# Nanobody substitutions against the flavin reductase RutF

The target is RutF, a flavin reductase (DIM6/NTAB) family NADH-FMN oxidoreductase from Micromonospora.

Target sequence: MDEDDLSVPHRPDTGWLCADCARPWPCPIFRGRLRILYHRESDKLVTFMEHFRERAAEELTDLSPAEIEARFLGWISDPPPRRRLRSI

Starting nanobody, numbered sequentially along the chain: QVQLQESGGGLVQAGGSLRLSCAGSGRTEDISKTAWFRQAPGKEREFVSSIELSKGSPVYRDSVKGRFTIARDNAANAVYLQMNSLKPEDTAVYYCAALDKRSFEIYWGQGTQVTVSS

The two are predicted to dock like this:
């Protein structure tokens, strides 16, 4: 149901909300794009996201270090949201 | 700013071949990764193949291994996806994406249709 329209960039605004859907960035749509781009390369996805985590830690001073870590990195090492048993 | 343009799609009989191209223009010097993915009507988007442009081995979705080959052409500033032994299940819009390692921008193409008839 949630169509990911690739013409919509889903970039962070200056407050670290998604500029297009207003959810905390990285928003669910952007996370899905990153999982495809970094298929089977989650170590490299961590490196990519670390750049943003470091900037966000300096700017989102109301969040604890643990909250920043979970938001920017924690979603990467979690199991896939749902396992697809039909994969060939 | 980088623009990506896919080409090479079309209609082909099952068992046939197509070669897709993802050509980059603009400031492409820092593009470090290019990937192909596809989406068929009513289905979820799925990864097809990727390549690290400096040194990594290609990665393939299991269902295309041995049939598809991703390769870089540095002189043409392009990445190709050679698709052999095509099946009706490969019918989809194919998209490329590229990562700029300096700006951390990700660029997306507009897609090219591949239709494999039985």
């Amino acid at each position: 149901m949630d169509e990911d329209d690739l013409s919509v960039p889903h970039r962070p605004d200056t407050g670290w909300l998604c500029a297009d859907c207003a959810r905390p960035w990285p928003c669910p749509i952007f996370r899905g794009r990153l999982r495809i781009l970094y298929h089977r390369e989650s170590d490299k996805l961590v490196t990519f996201m670390e750049h943003f985590r470091e900037r966000a830690a300096e700017e989102l001073t109301d969040l604890s270090p643990a909250e920043i870590e979970a938001r920017f990195l924690g979603w990467i090492s979690d199991p896939p949201p749902r396992r697809r048993l039909r994969s060939i | 700013q980088v623009q990506l343009q896919e080409s090479g799609g079309g209609l082909v009989q099952a068992g046939g071949s197509l070669r897709l191209s993802c050509a980059g223009s603009g400031r492409t010097e820092d593009i470090s990764k290019t990937a192909w993915f596809r989406q068929a009507p009513g289905k979820e988007r799925e990864f097809v193949s990727s390549i690290e442009l400096s040194k990594g081995s290609p990665v393939y979705r299991d269902s295309v291994k041995g049939r598809f080959t991703i390769a870089r052409d540095n002189a043409a500033n392009a990445v190709y996806l050679q698709m052999n032994s095509l099946k009706p299940e490969d019918t989809a819009v194919y998209y490329c994406a590229a990562l700029d390692k300096r700006s951390f921008e990700i660029y997306w193409g507009q897609g090219t249709q591949v239709t494999v008839s039985s």

All structures and binding effects described here are computed predictions, not laboratory measurements.

## K101D and F104P

In the binder's CDR3 loop, Lys101 makes no steady contact, while Phe104 rests on target Phe48, His51 and Phe52. The pair of substitutions is predicted to strengthen binding, and this variant becomes the reference, the design on which further changes are made.

The pose shifts. Pro104 gives up His51 but adds target Pro12, Trp25 and Phe30, Asp101 meets Phe48, and binder Leu99 gains target Leu37 and Tyr38. Proline's compact ring probably suits this aromatic pocket, although the two substitutions are not separated.

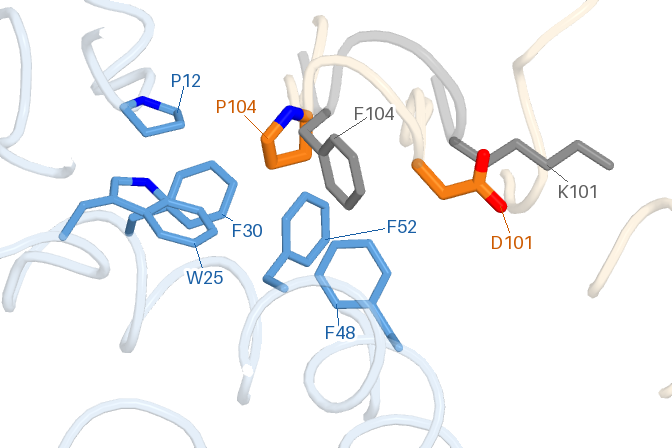
F104P and K101D near target Trp25, Phe30 and Phe48, with the old binder overlaid on the new pose, old side chains gray, new ones orange and target residues blue. Each close-up shows one of several predicted models, with close polar atoms joined by dashes; only those that persist from model to model count as bonds in the text.

## S50N, P104R and I106S

Binder Ser50 grazes target Leu37 and Glu41, Pro104 occupies the pocket, and Ile106 lies against target Phe30, Arg33 and Leu37. The variant ranks lower.

In a shifted pose, Arg104 touches only target Phe48, His51 and Phe52, while Asn50 and Ser106 make marginal contacts. Lost nonpolar packing is the likely cost.

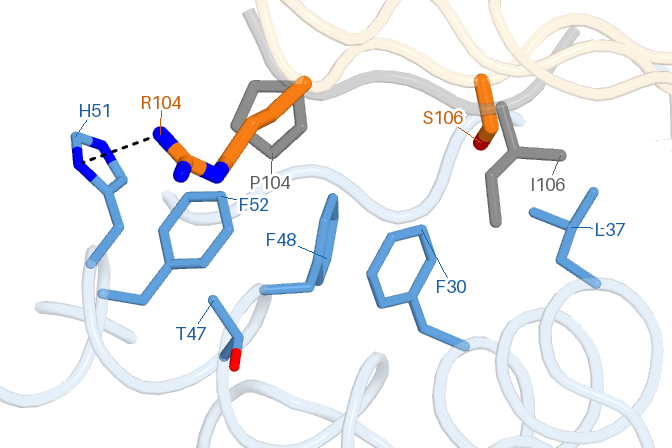
P104R and I106S near target Phe30, Leu37 and Phe52, with the old binder overlaid on the new pose.

## D101E and R102I

In CDR3, Asp101 contacts target Phe48, and Arg102 skims target Phe52 and Arg55. These substitutions are predicted to be tolerated, leaving the reference unchanged.

Glu101 keeps the Phe48 contact and Ile102 finds no steady partner, suggesting that the arginine contributes little.

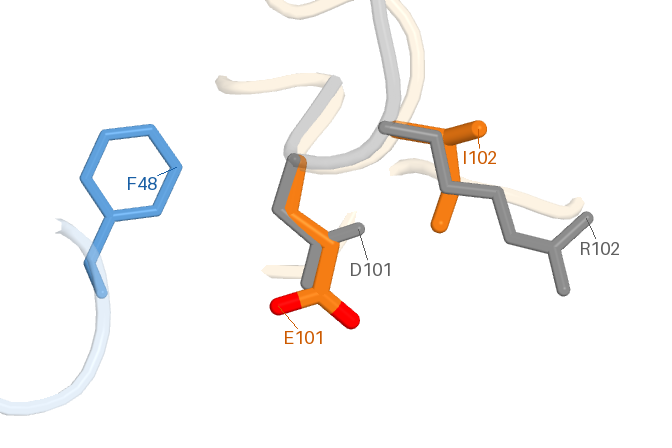
D101E and R102I beside target Phe48.

## K33R, K55D and D101L

Lys33 in CDR1 lies across target Leu37 and Tyr38 and forms a salt bridge with Glu41. Binder Lys55 has no steady partner, and Asp101 touches target Phe48. The predicted effect is neutral, so the reference stands.

Arg33 preserves lysine's contacts but approaches the like-charged target Lys44. Asp55 stays unengaged and Leu101 still meets Phe48, so position 101 seems not to require a charge.

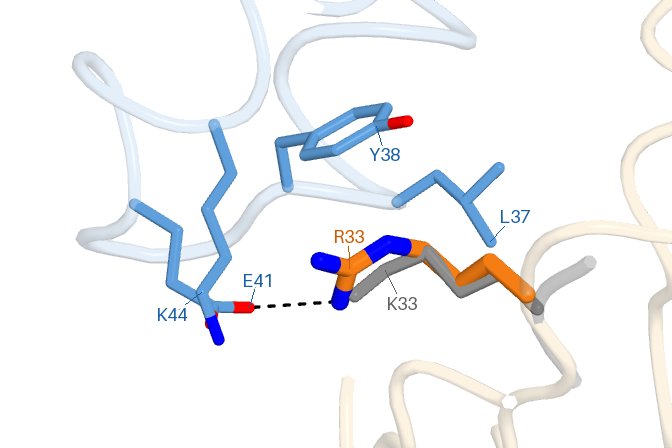
K33R among target Leu37, Tyr38, Glu41 and Lys44.

## K55S and S103I

Lys55 in CDR2 lacks a steady contact, and Ser103 in CDR3 only brushes target Pro12. The combination is predicted to be advantageous and becomes the reference.

Ile103 now leans on target Arg11, plausibly against the hydrocarbon part of its side chain. Ser55 gains no contact, though removing the charge there may also matter.

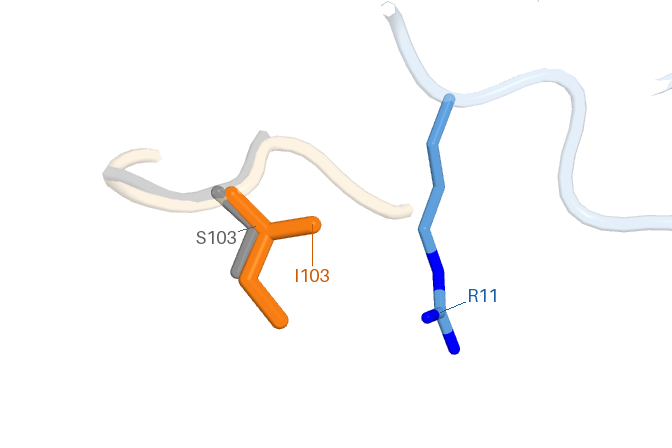
S103I beside target Arg11.

## E29S, K33R and I103T

Binder Glu29 has no steady partner, Lys33 pairs with target Glu41, and Ile103 rests on target Arg11. The variant ranks about level with the reference and is not kept.

Ser29 is unengaged, Arg33 retains the salt bridge, and Thr103 only grazes target Arg11 and Pro12. A salt bridge gained between binder Glu52 and target Lys44 may offset the looser packing.

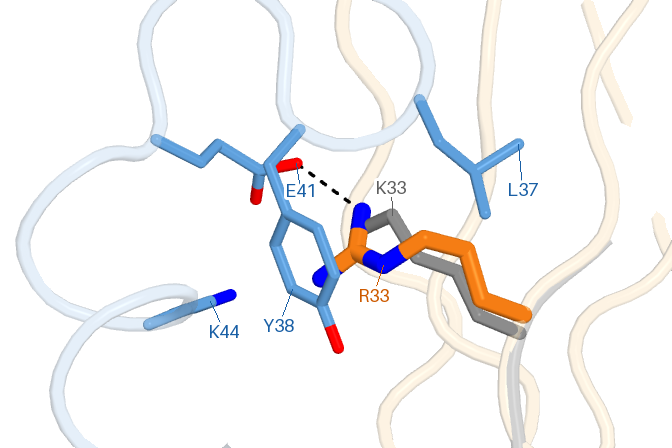
K33R near target Glu41 and Lys44.

## A35S and E105D

Binder Ala35 lightly touches target Leu37, while Glu105 contacts target Pro9 and forms a salt bridge with Arg11. Together the substitutions are predicted to weaken binding.

Asp105 keeps the bridge but loses Pro9, and binder Val59 loses target Glu41. The shorter acid may lack reach, or the hydroxyl of Ser35 may sit poorly beside Leu37.

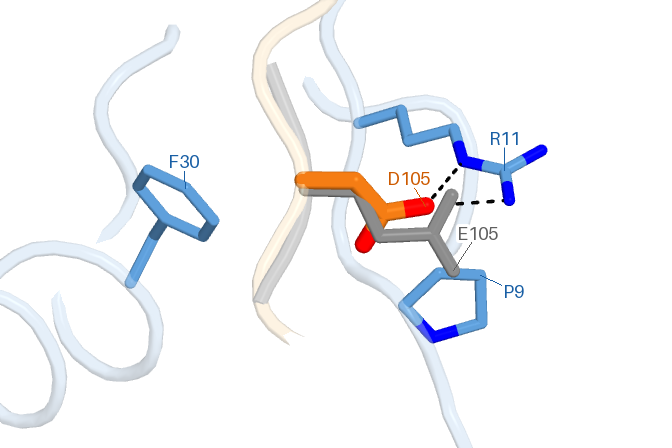
E105D near target Pro9, Arg11 and Phe30.

## D101S and P104F

Binder Asp101 touches target Phe48, and Pro104 sits among target Pro12, Trp25, Phe30, Phe48 and Phe52. The predicted effect is negative.

The pose shifts, Ser101 disengages, and Phe104 returns to its original partners, Phe48, His51 and Phe52. Binder Leu99 loses target Leu37 and Tyr38. This reversal of the first variant's gains suggests that proline helps seat the whole loop.

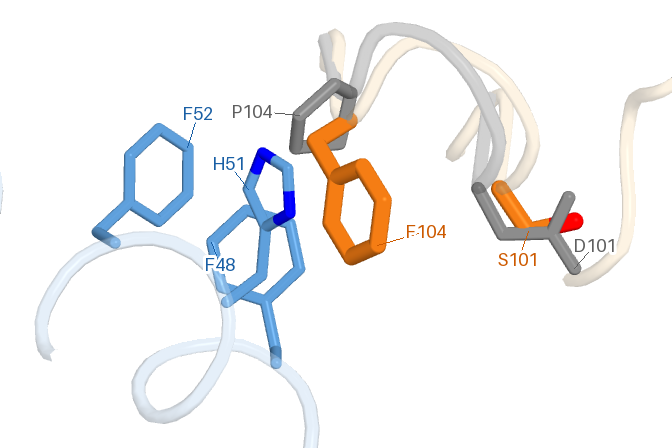
P104F and D101S near target Phe48, His51 and Phe52, with the old binder overlaid on the new pose.

## K33R, L99I and I103T

Leu99 in CDR3 spans target Leu37, Tyr38 and Phe48, while binder Lys33 and Ile103 engage target Glu41 and Arg11, respectively. This variant ranks lower than the reference.

Arg33 and Thr103 behave as before, but Ile99 loses Tyr38. Since K33R and I103T are tolerated alongside E29S, L99I is the likely cause, perhaps because branching nearer the backbone changes the side chain's reach.

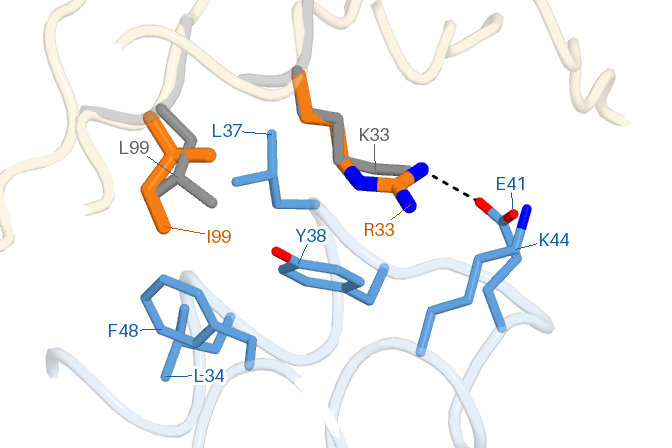
K33R and L99I near target Leu37, Tyr38, Glu41 and Phe48.

## A35L and P104V

Binder Ala35 just reaches target Leu37, and Pro104 fills the aromatic pocket. Replacing both is predicted to be strongly damaging.

Leu35 presses on Leu37, but binder Leu99 loses that residue and target Phe48. Val104 misses target Pro12 and Trp25. Crowding at 35 and a poorer fit at 104 could both contribute.

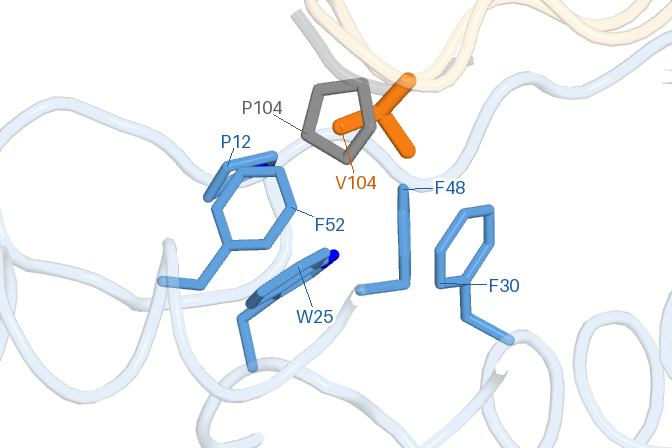
P104V among target Pro12, Trp25, Phe30 and Phe52.

## P104R and I106L

Binder Pro104 and Ile106 share target Phe30, with Ile106 also reaching target Arg33 and Leu37. The variant ranks far lower.

No reliable binding arrangement emerges, so new contacts cannot be assigned. A long, charged arginine plausibly suits the nonpolar pocket poorly.

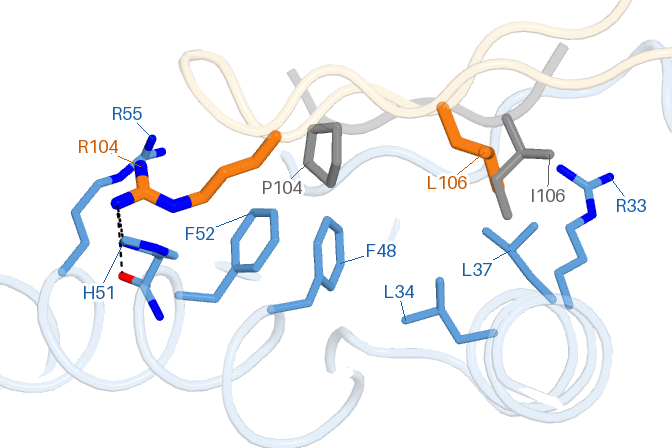
P104R and I106L with target Arg33, Leu37, Phe48 and Phe52.

## D101Y and P104I

Binder Asp101 lies on target Phe48, beside the pocket holding Pro104. The changes are predicted to destabilize the complex greatly.

Tyr101 only skims target Phe48 and Phe52, and binder Glu105 loses target Pro9. Yet Ile104 keeps target Pro12, Trp25, Phe30 and Phe52, so contacts hardly explain so large a drop. Proline's restraint on the backbone may matter too.

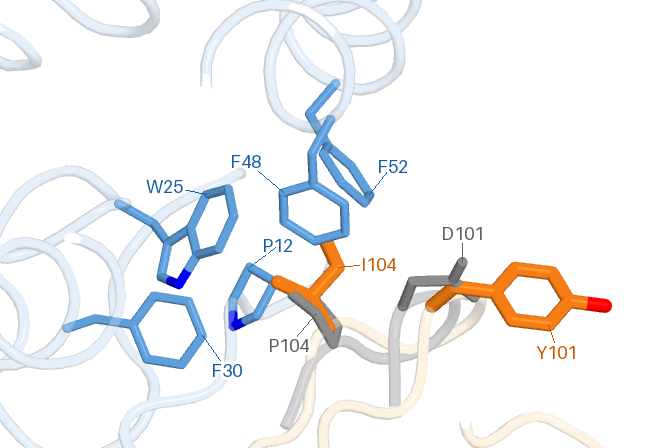
P104I and D101Y near target Trp25, Phe30 and Phe48.

## K33F and P104F

Binder Lys33 engages target Leu37, Tyr38 and Glu41, while Pro104 holds the pocket. The predicted effect is strongly negative.

The binder's placement is too uncertain to read contacts. Phenylalanine cannot form a salt bridge with Glu41, which probably compounds the loss of proline.

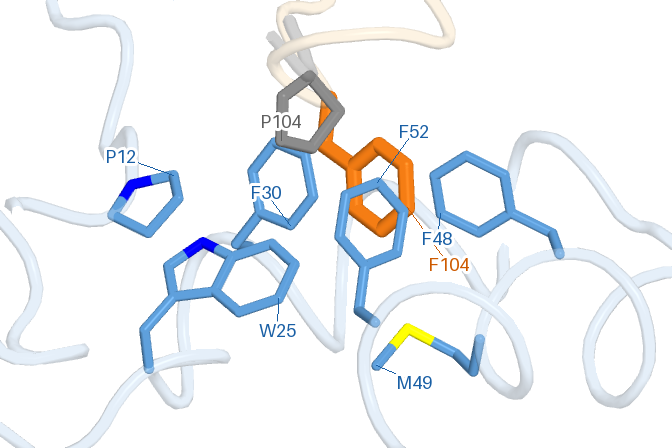
P104F near target Trp25, Phe30 and Phe52, with the variant overlaid on the earlier design's pose.

## K33R, V59T and D101A

Binder Lys33 and the CDR2 residue Val59 both contact target Glu41, and Asp101 touches target Phe48. This set is predicted to stabilize the complex and becomes the reference.

Thr59 keeps valine's packing and adds a hydrogen bond to Glu41. Arg33 and Ala101 preserve their predecessors' contacts, while binder Pro104 loses Phe48. A hydroxyl facing the carboxylate is a plausible source of the gain, though it is not tested alone.

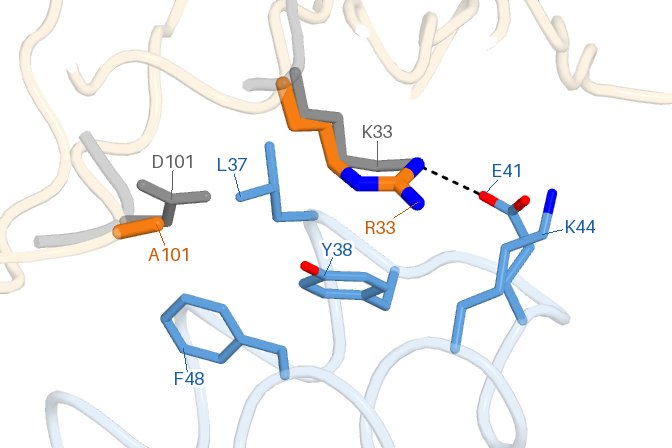
K33R and D101A near target Tyr38, Glu41 and Phe48.

## S57E and P104N

Ser57 in CDR2 hydrogen-bonds to target Lys44, and binder Pro104 contacts target Pro12, Trp25, Phe30 and Phe52. The pair is predicted to weaken binding sharply.

The pose shifts, leaving Glu57 scarcely in reach of Lys44 and Asn104 on only Phe48 and Phe52. Binder Thr59 loses target Glu41. A polar amide probably fits the pocket poorly, and the new acid gains no salt bridge in return.

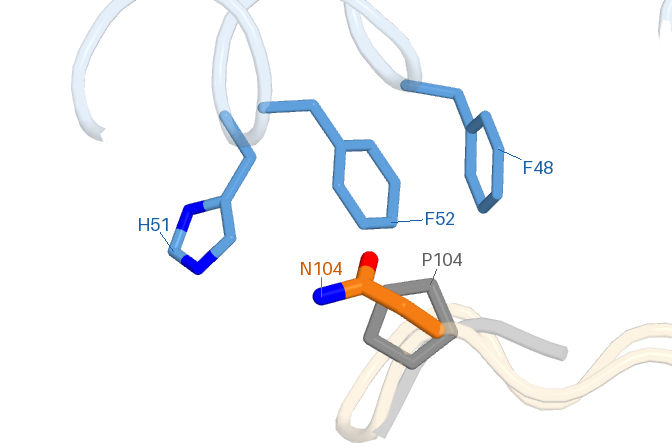
P104N near target Phe48, His51 and Phe52, with the old binder overlaid on the new pose.

## S50Y, S57G and L99R

Binder Ser50 and Ser57 hydrogen-bond to target Glu41 and Lys44, respectively, and Leu99 covers target Leu37, Tyr38 and Phe48. The three substitutions are predicted to be severely damaging.

The complex has no dependable pose. Bulk at 50, a missing hydroxyl at 57 and charge on a hydrophobic patch at 99 are all possible causes.

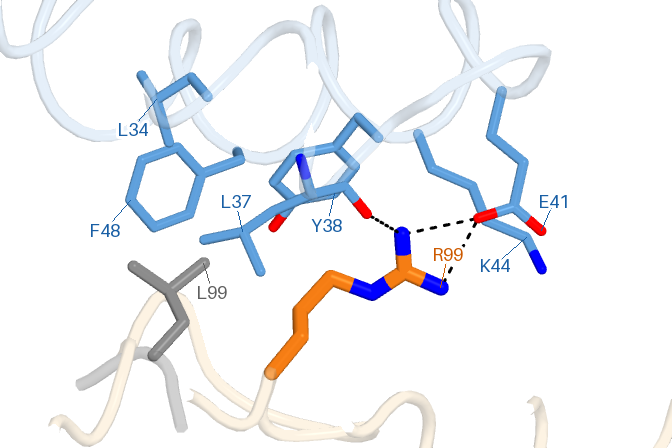
L99R with target Leu37, Tyr38 and Phe48.

## P104L and I106V

Binder Pro104 sits in the pocket, with Ile106 against target Phe30, Arg33 and Leu37. The resulting variant ranks much lower.

Val106 keeps all three partners, Leu104 trades target Phe30 for Phe48, and binder Phe37 loses target Leu37. These modest changes explain little, again suggesting a role for proline's rigidity.

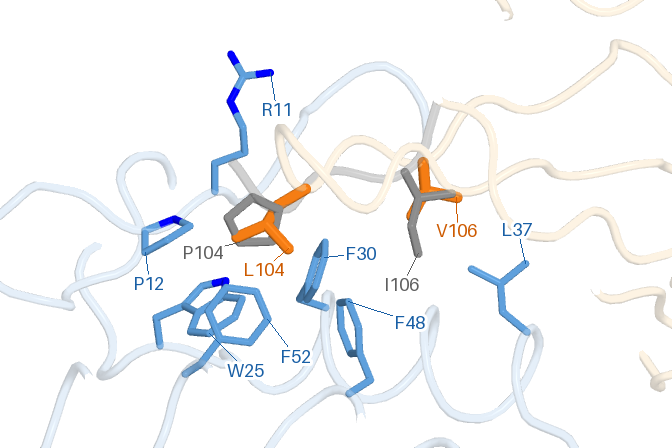
P104L and I106V near target Trp25, Phe30, Leu37 and Phe48.

## T59V and L99I

Binder Thr59 hydrogen-bonds to target Glu41, and Leu99 contacts target Leu37, Tyr38 and Phe48. Here the predicted effect is negative.

Val59 still touches Glu41 but loses the hydrogen bond, and Ile99 again misses Tyr38. Either loss could be responsible, despite a salt bridge gained between binder Glu52 and target Lys44.

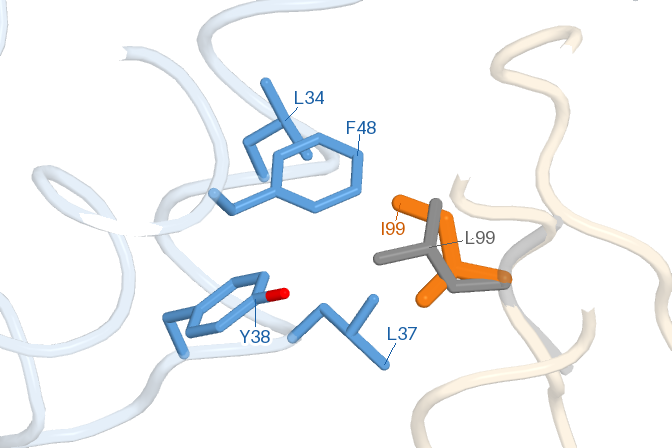
L99I near target Leu34, Leu37, Tyr38 and Phe48.

## The final design and what the predictions favor

The best design carries K33R, K55S, V59T, K101A, S103I and F104P. It ranks far higher than the start, and its interface is predicted with confidence.

Final sequence: QVQLQESGGGLVQAGGSLRLSCAGSGRTEDISRTAWFRQAPGKEREFVSSIELSSGSPTYRDSVKGRFTIARDNAANAVYLQMNSLKPEDTAVYYCAALDARIPEIYWGQGTQVTVSS

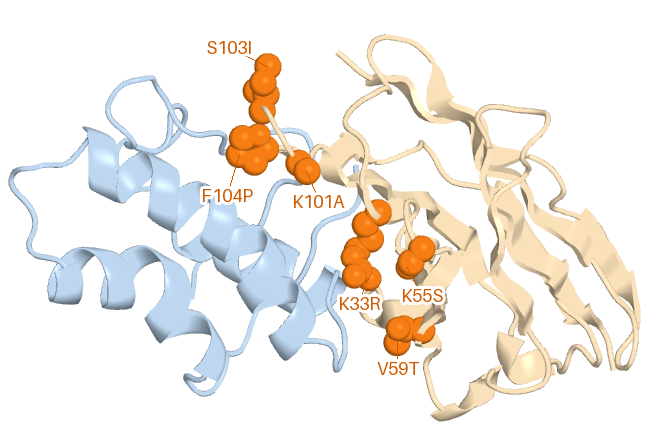
The final complex, with the target pale blue, the binder pale orange and side chains that differ from the start as orange spheres.

The predictions favor a closely fitted nonpolar CDR3. Binder Pro104 sits among target Pro12, Trp25, Phe30 and Phe52, Leu99 spans target Leu37, Tyr38 and Phe48, and Ile106 covers target Phe30, Arg33 and Leu37. Every variant replacing the proline ranks lower, although each also carries another substitution. Position 101 is more permissive, accepting alanine, leucine or an acid.

Around this core, the predictions favor matched polar groups: lysine or arginine at 33 and small hydroxyl side chains at 50 and 59 for target Glu41, serine at 57 for target Lys44, and glutamate at 105 for target Arg11. They disfavor replacing Pro104 or putting isoleucine at 99. Less certainly, because the changes come in combination, they argue against bulk at 35 or 50, a charge at 99, a shorter acid at 105 and losing the positive charge at 33.